The target was coenzyme PQQ synthesis D from Actinomycetes.

Target sequence: MTASAVPDTVPSIRTQARFRRMRGTTMVGVGPAALELSDTAVVILGHVDGRRSVARIGELVAQEFGIDADEATADVLDLVRDLAGSGVLALEAPEGP

Starting minibinder: SLYLPEGFEDIEELVEFMLDMLELMPGVDTNAEVVKVERDPDKNSYTIYFENGTAYRITFRRI

Backbone model:
């Protein structure tokens, strides 16, 4: 089951996730899973600080890559959902009103 | 010979990475001596075997 995330979701990197830079690639390990991160995934994760929402990360990514903000946000959502399902990211809803 | 996941130079590097991942898992004794590492038939997983009879599988995928 894929973890639920929306543009207002705030992702953070879980302490059990381990990142390792290898020959031109970045790996993240969590439990029995090892994930090779694309360059795009590395950039997106560089913006994850436990305070920025998916939408905000999407804006930053869109500016950095010169792409449409809605497209970048969709890409960030896909990655965040995948990594939350793998145990790399924890998801937090923004605080209520 | 063992095919390595992308990004690894040799078997020793792979073993070190797998031990690092396993160290965080509860109940795993990573101080036991490693007997071998095998690539699983699915070609995406590697199993590390320890002299104390335990074995653990780590699955690699790209994202």
């Amino acid at each position: 089951m894929t973890a639920s995330a929306v543009p207002d979701t705030v992702p953070s990197i879980r302490t059990q996730a381990r990142f390792r830079r290898m020959r031109g690639t970045t790996m993240v390990g969590v439990g029995p899973a090892a994930l090779e991160l694309s360059d795009t995934a590395v950039v997106i994760l560089g913006h994850v600080d436990g305070r920025r929402s998916v939408a905000r990360i999407g804006e930053l990514v869109a500016q950095e890559f010169g792409i449409d903000a809605d497209e970048a946000t969709a890409d960030v959502l896909d990655l965040v959902r995948d990594l939350a399902g793998s145990g790399v990211l924890a998801l937090e809803a923004p605080e209520g009103p | 010979s063992l095919y390595l996941p992308e990004g690894f130079e040799d078997i020793e590097e792979l073993v070190e990475f797998m031990l690092d991942m396993l160290e965080l898992m509860p109940g795993v004794d990573t101080n036991a001596e490693v007997v071998k590492v095998e690539r699983d038939p699915d070609k995406n997983s590697y199993t590390i075997y320890f002299e104390n009879g335990t074995a653990y599988r780590i699955t690699f995928r790209r994202i």

All structures and binding effects described here were predicted by computation, and none was measured.

Trial 1, F60H+I63M, ranked worse than the starting design. Both mutations sat in the binder's third strand, where one made an aromatic residue more polar and the other made the C-terminal side chain longer and unbranched. Neither design had a reliable placement on the target, so contacts could not explain the difference.

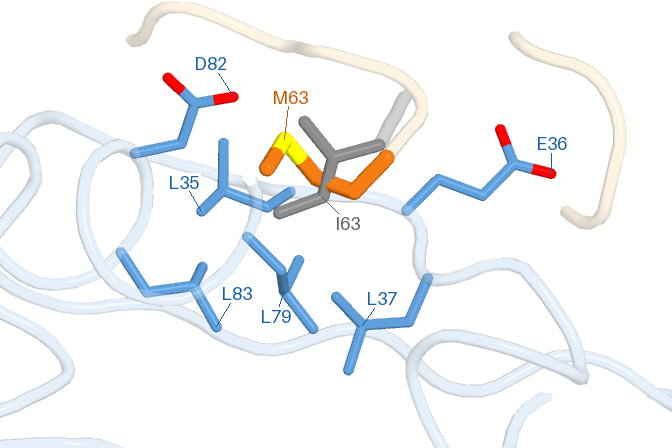
I63M is shown with target Leu35, Glu36, Leu37 and Leu83, with the old side chain gray, the new one orange and target residues blue. These views use one predicted model apiece and draw its polar contacts as dashes; the text follows the consensus of the predictions, so the two can differ.

Trial 2 made E16L+T59P, and predicted binding was reduced. The first helix lost an acid and the third strand gained a proline, which lacks the backbone NH used in strand pairing. That may have hurt, but there was still no dependable complex to inspect.

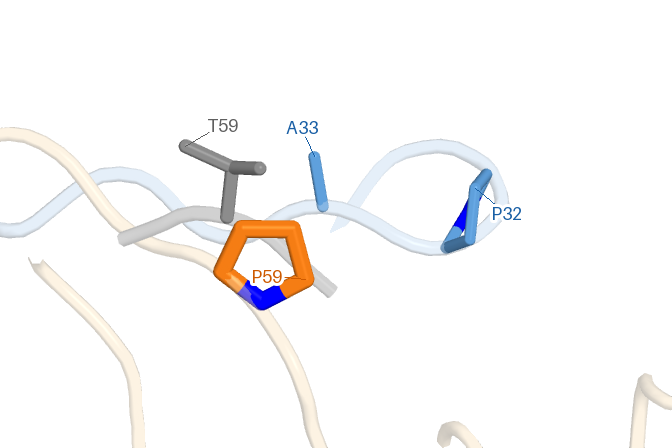
T59P is shown with target Pro32 and Ala33.

With L24F+R61E+I63V, trial 3 also ranked worse than the start. It put an aromatic ring in a loop, reversed a charge in the third strand and shortened the terminal side chain. The binding mode remained uncertain, leaving the cause open.

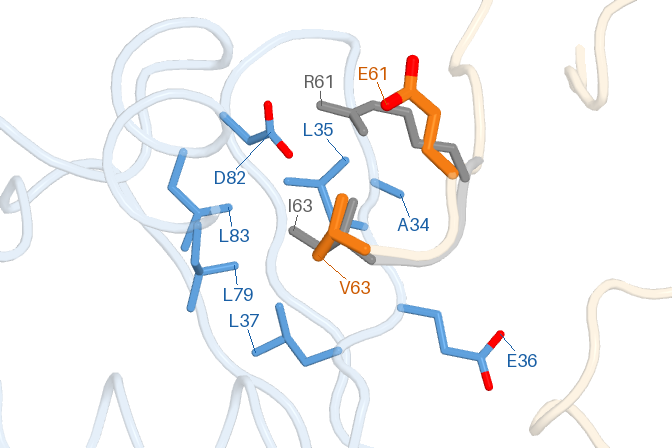
I63V and R61E appear with target Ala34 through Leu37, Leu79, Asp82 and Leu83.

Trial 4, E6D+F17E+R62Y, gave weaker predicted binding. A loop acid was shortened, a helix phenylalanine became charged and a strand arginine became aromatic. Losing the hydrophobic ring was one possible cost, though no trustworthy contacts were available to check this.

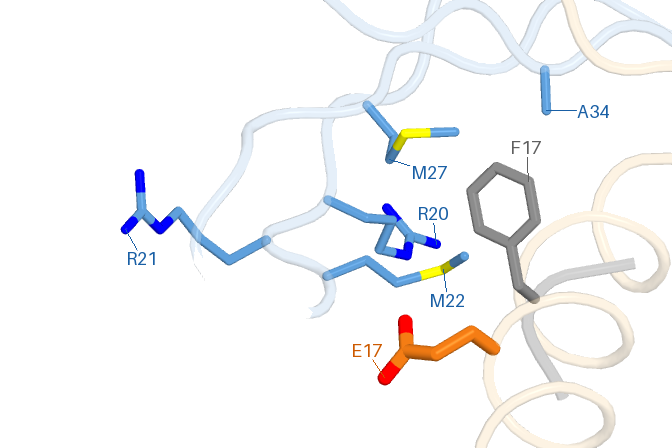
F17E is shown among target Arg20, Arg21, Met22, Met27 and Ala34.

Trial 5 tested I63V alone, which improved predicted binding and became the incumbent. The binder now had a well-defined placement. Its Val63 rested against target Leu35 and Leu37 and formed backbone hydrogen bonds with target Glu36 and Ser38. Valine is one carbon smaller than isoleucine and also favors strands, so it plausibly fitted this hydrophobic spot more easily. In trial 3, L24F, R61E or both had evidently cancelled that benefit.

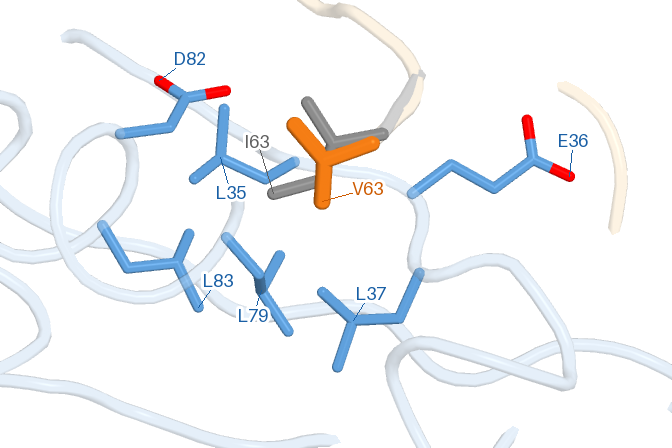
I63V is shown with target Leu35, Glu36, Leu37 and Leu83.

In trial 6, E16Y+M25S ranked worse than the new incumbent. Binder Glu16 had formed a salt bridge with target Arg20, and binder Met25 had lain against target Gly31. The mutations removed both the charge and the long nonpolar side chain, and the complex could no longer be modelled with confidence. Either loss could have been responsible.

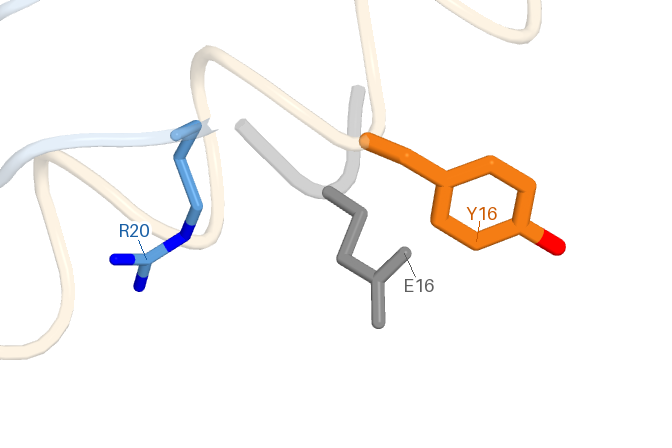
E16Y appears beside target Arg20.

Trial 7, E9D+L24Q+F60L, reduced predicted binding. Beforehand, binder Glu9 had paired with target Arg23, binder Leu24 had leaned on target Arg18, and binder Phe60 had covered target Met27 and Ala34. A shorter acid or less hydrophobic surface could have weakened these contacts, but the variant's placement was too uncertain to tell.

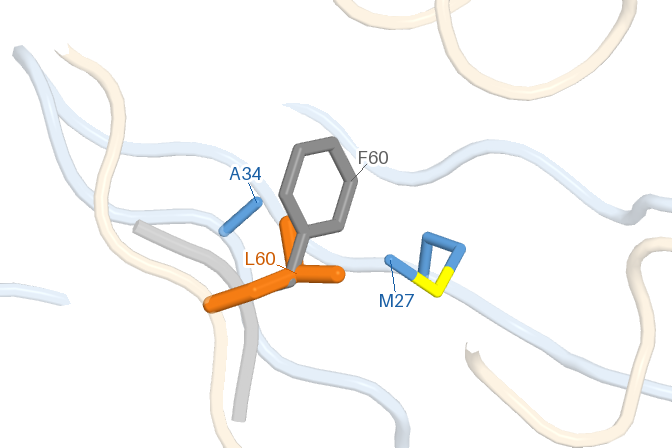
F60L is shown with target Met27 and Ala34.

Trial 8 introduced E6R+M21S, and predicted binding was far stronger, so both were carried forward. Binder Glu6 had only grazed target Thr25 and Glu36, whereas Arg6 formed a salt bridge with that glutamate. In the binder's helix, Met21 had contacted target Gly29, Ala33 and Ala34. Ser21 kept the Gly29 contact and hydrogen bonded to the target backbone at Val30 and Gly31, with a further backbone-to-backbone bond to Gly31.

The small serine may have let the helix approach more closely. Consistent with a shift, binder Gly7 and Glu13 gained a hydrogen bond and a salt bridge, respectively, to target Arg23, and binder Phe17 reached target Val28. Neither mutation was tested alone, so the credit belonged to the pair.

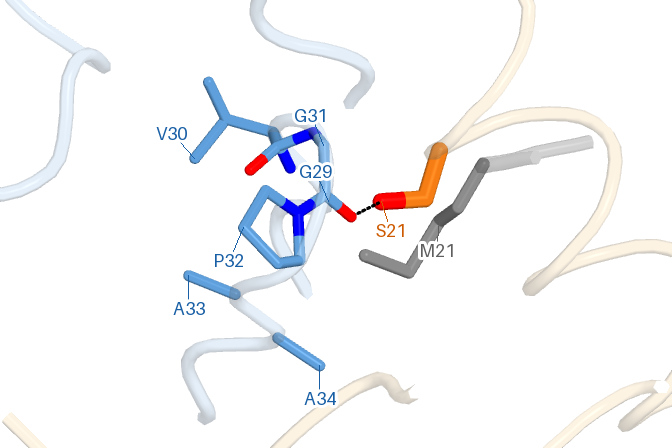
M21S is shown along target Gly29 through Ala34.

Trial 9, R57E, left predicted binding essentially unchanged and was not kept. Both the old and new side chains only brushed target Pro32, which probably explained why a charge reversal mattered so little. A new contact between binder Ile58 and target Ala33 brought no evident benefit.

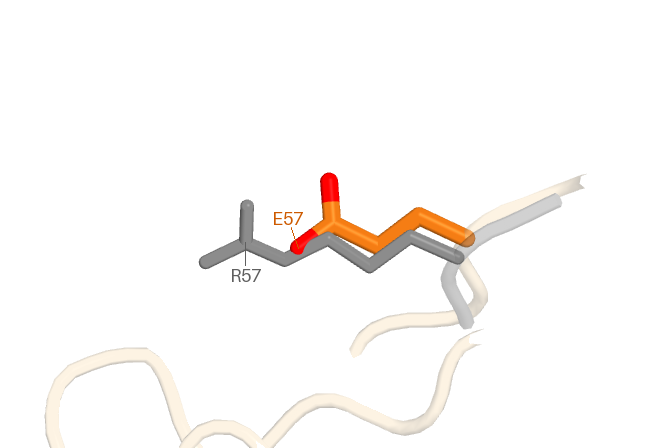
R57E is shown with no target residue near enough to draw.

Trial 10 combined D20E+F60L+V63H and ranked far worse. Binder Asp20 had formed a salt bridge with target Arg18, but the longer Glu20 paired with target Arg20, which lost its bridge to binder Glu16. Binder Leu60 merely skimmed target Ala34, giving up the ring's contact with target Met27. Binder His63 kept the backbone bonds but traded target Leu35 and Leu83 for Leu79 and Asp82, hydrogen bonding to the latter. Binder Ser21 also lost its backbone-to-backbone bond to target Gly31. New contacts elsewhere apparently could not make up for these combined disruptions.

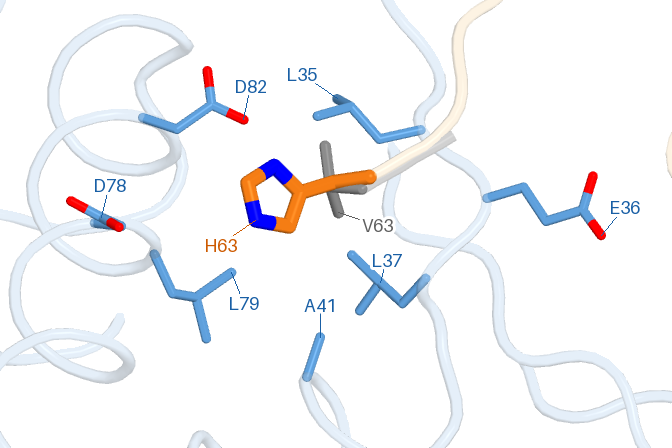
V63H appears with target Leu35, Glu36, Leu37, Leu79 and Asp82.

In trial 11, R6N+L24D+I58V improved predicted binding and became the incumbent. Binder Asn6 replaced the salt bridge to target Glu36 with hydrogen bonds to both Thr25 and Glu36. Binder Leu24 had rested on target Gln16 and Arg18, while Asp24 offered that arginine a complementary charge and formed a salt bridge. Binder Val58 kept isoleucine's contact with target Pro32 but lost the one with Ala34. Better polar matching was a plausible reason for the gain, although no mutation was isolated.

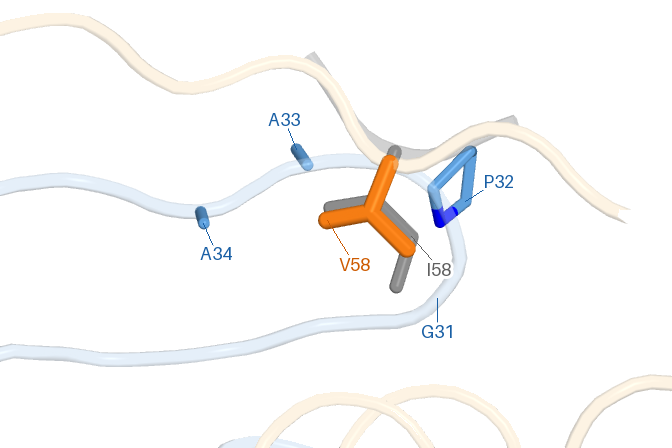
I58V is shown with target Gly31 through Ala34.

Trial 12, E23R+N31H, ranked about level with the incumbent, which stayed. Binder Glu23 had formed a salt bridge with target Arg18, and its replacement lay against that arginine despite the like charge. The binder's Asp20 and Asp24 may have supplied enough negative charge already. Binder position 31 had no persistent target contact with either side chain.

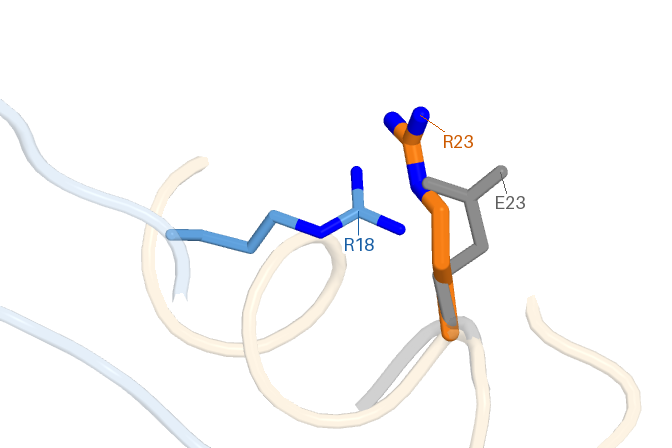
E23R appears beside target Arg18.

Trial 13 tried R57E on the current incumbent, and predicted binding was again about the same. As before, either residue made only glancing contact with target Pro32, and the mutation was not retained.

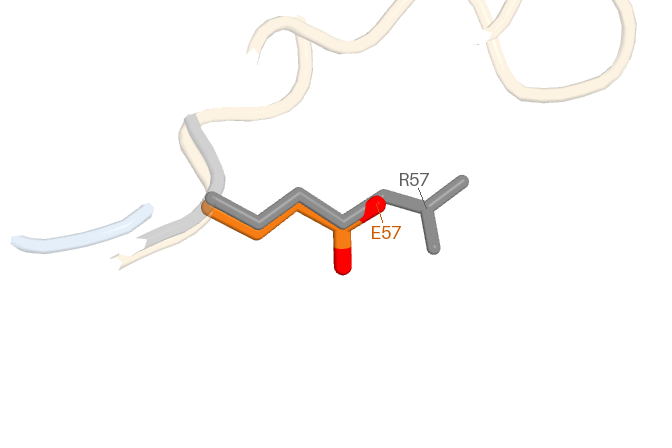
R57E is shown without target residues, as none lies close enough.

With D24E+T59K+F60L in trial 14, predicted binding was much weaker. In the incumbent, Asp24 had paired with target Arg18, Thr59 had made backbone hydrogen bonds to target Pro32 and Ala34, and Phe60 had covered target Met27 and Ala34. The variant could not be placed reliably. Every design carrying F60L had fared worse, which suggested that the ring mattered, but other mutations had always accompanied it.

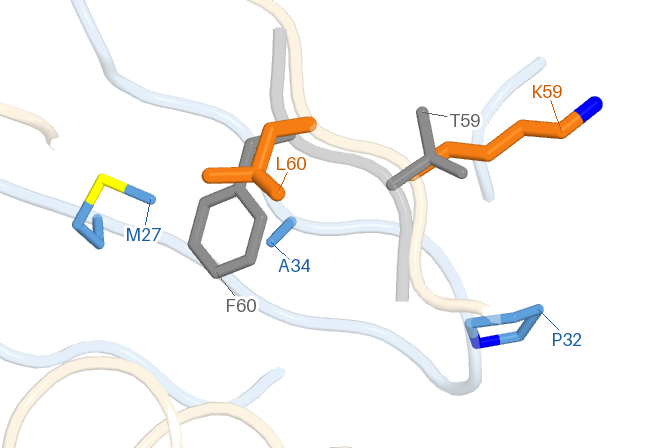
T59K and F60L are shown with target Met27, Pro32 and Ala34.

Trial 15, Y3P, made no appreciable difference to predicted binding and was dropped. Neither tyrosine nor proline engaged the target steadily from this binder loop, and an added contact between binder Leu22 and target Gly31 seemed to count for little.

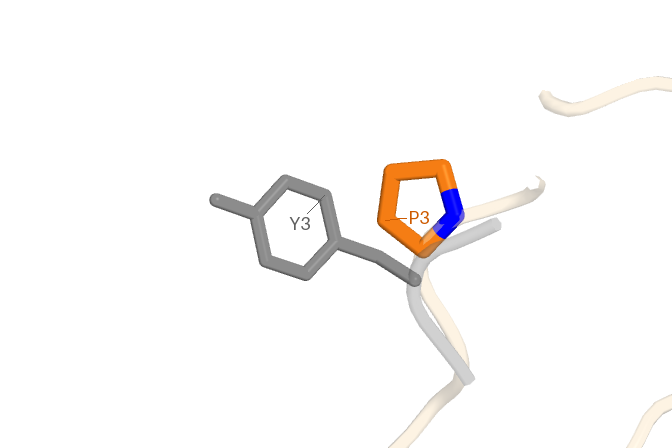
Y3P is shown with no target residue in drawing range.

Trial 16, G7W+F17W, ranked far worse. Binder Gly7 had made a backbone hydrogen bond to target Arg23, whereas Trp7 lay on target Met22 and Met27, and neighboring binder Asn6 lost its hold on target Thr25 and Glu36. Binder Trp17 kept phenylalanine's contacts with target Arg20, Met27, Val28, Gly29 and Ala34, adding Met22 and a hydrogen bond to the Arg18 backbone. The extra bulk may have displaced the binder's loop, costing more than the new packing returned.

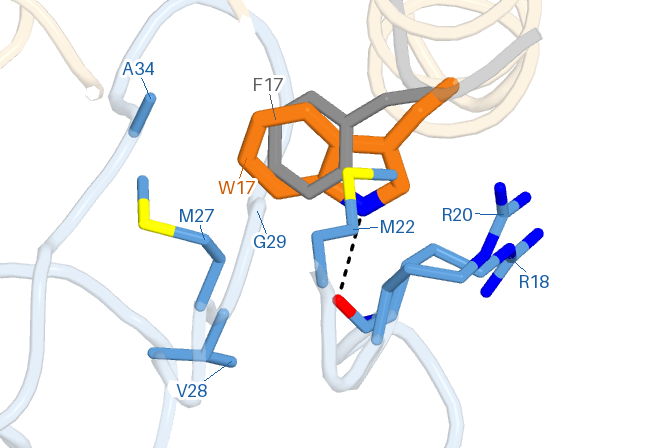
F17W is shown among target Arg18, Arg20, Met22, Met27 and Ala34.

Trial 17 made V15I+E23R+M25V, leaving predicted binding roughly unchanged and the incumbent in place. Binder position 15 had no lasting target contact either way, and E23R again exchanged a salt bridge for a like charge beside target Arg18. Binder Val25 still touched target Gly31 but lacked methionine's reach to Pro32. Binder Leu22 gained contact with target Gly31 while binder Asn6 lost its bond to target Thr25, so these effects were perhaps small or offsetting.

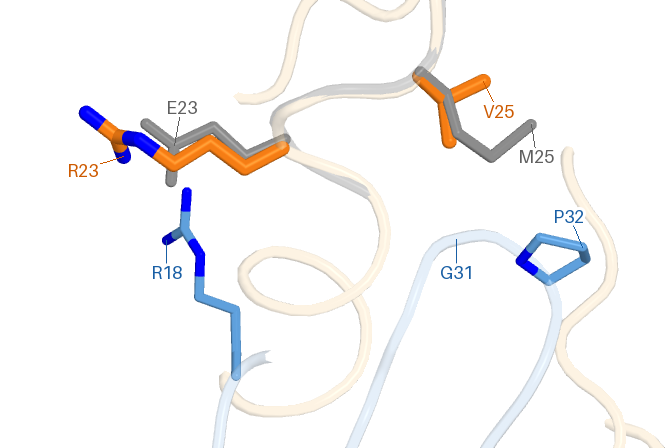
M25V and E23R appear with target Arg18, Gly31 and Pro32.

The best design overall came from trial 11 and carried E6N+M21S+L24D+I58V+I63V relative to the start. It ranked far better than the starting design and had a confidently predicted interface.

Final sequence: SLYLPNGFEDIEELVEFMLDSLEDMPGVDTNAEVVKVERDPDKNSYTIYFENGTAYRVTFRRV

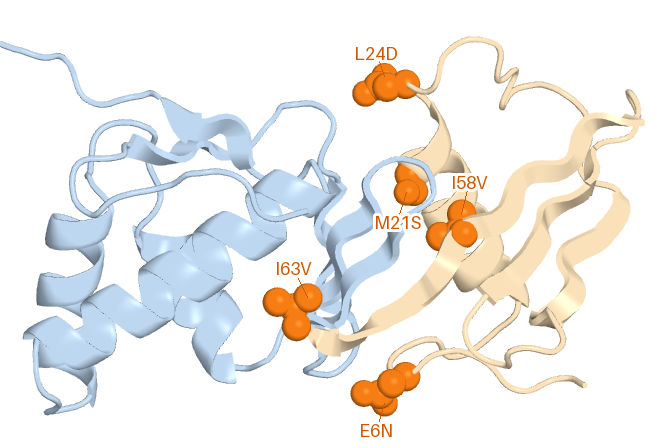
The final complex is shown with the target pale blue, the binder pale orange and the side chains that differ from the start as orange spheres.

Taken together, the predictions favored a binder strand whose residues 59, 61 and 63 paired with the target backbone between Pro32 and Ser38. A compact valine at binder position 63, against target Leu35, was the only gain traced to a single mutation. Along that strand, binder Phe60 covered target Met27 and Ala34, while binder Arg61 and Arg62 paired with target Asp82 and Glu36, respectively.

Elsewhere, the favored binder had an aromatic Phe17 over target Met27 through Gly29, a small polar Ser21 against the target backbone at Val30 and Gly31, and a loop with hydrogen-bonding Asn6 and small Gly7. Its acids met the target's arginines: Glu9 and Glu13 at Arg23, Glu16 at Arg20, and Asp20 and Asp24 at Arg18. Binder positions 3, 15, 23, 31 and 57 tolerated the substitutions tried. On evidence from combined mutations only, the predictions argued against replacing binder Phe60, removing the acid at 16, lengthening the acids at 20 or 24, putting histidine at 63, or crowding positions 7 and 17 with tryptophan.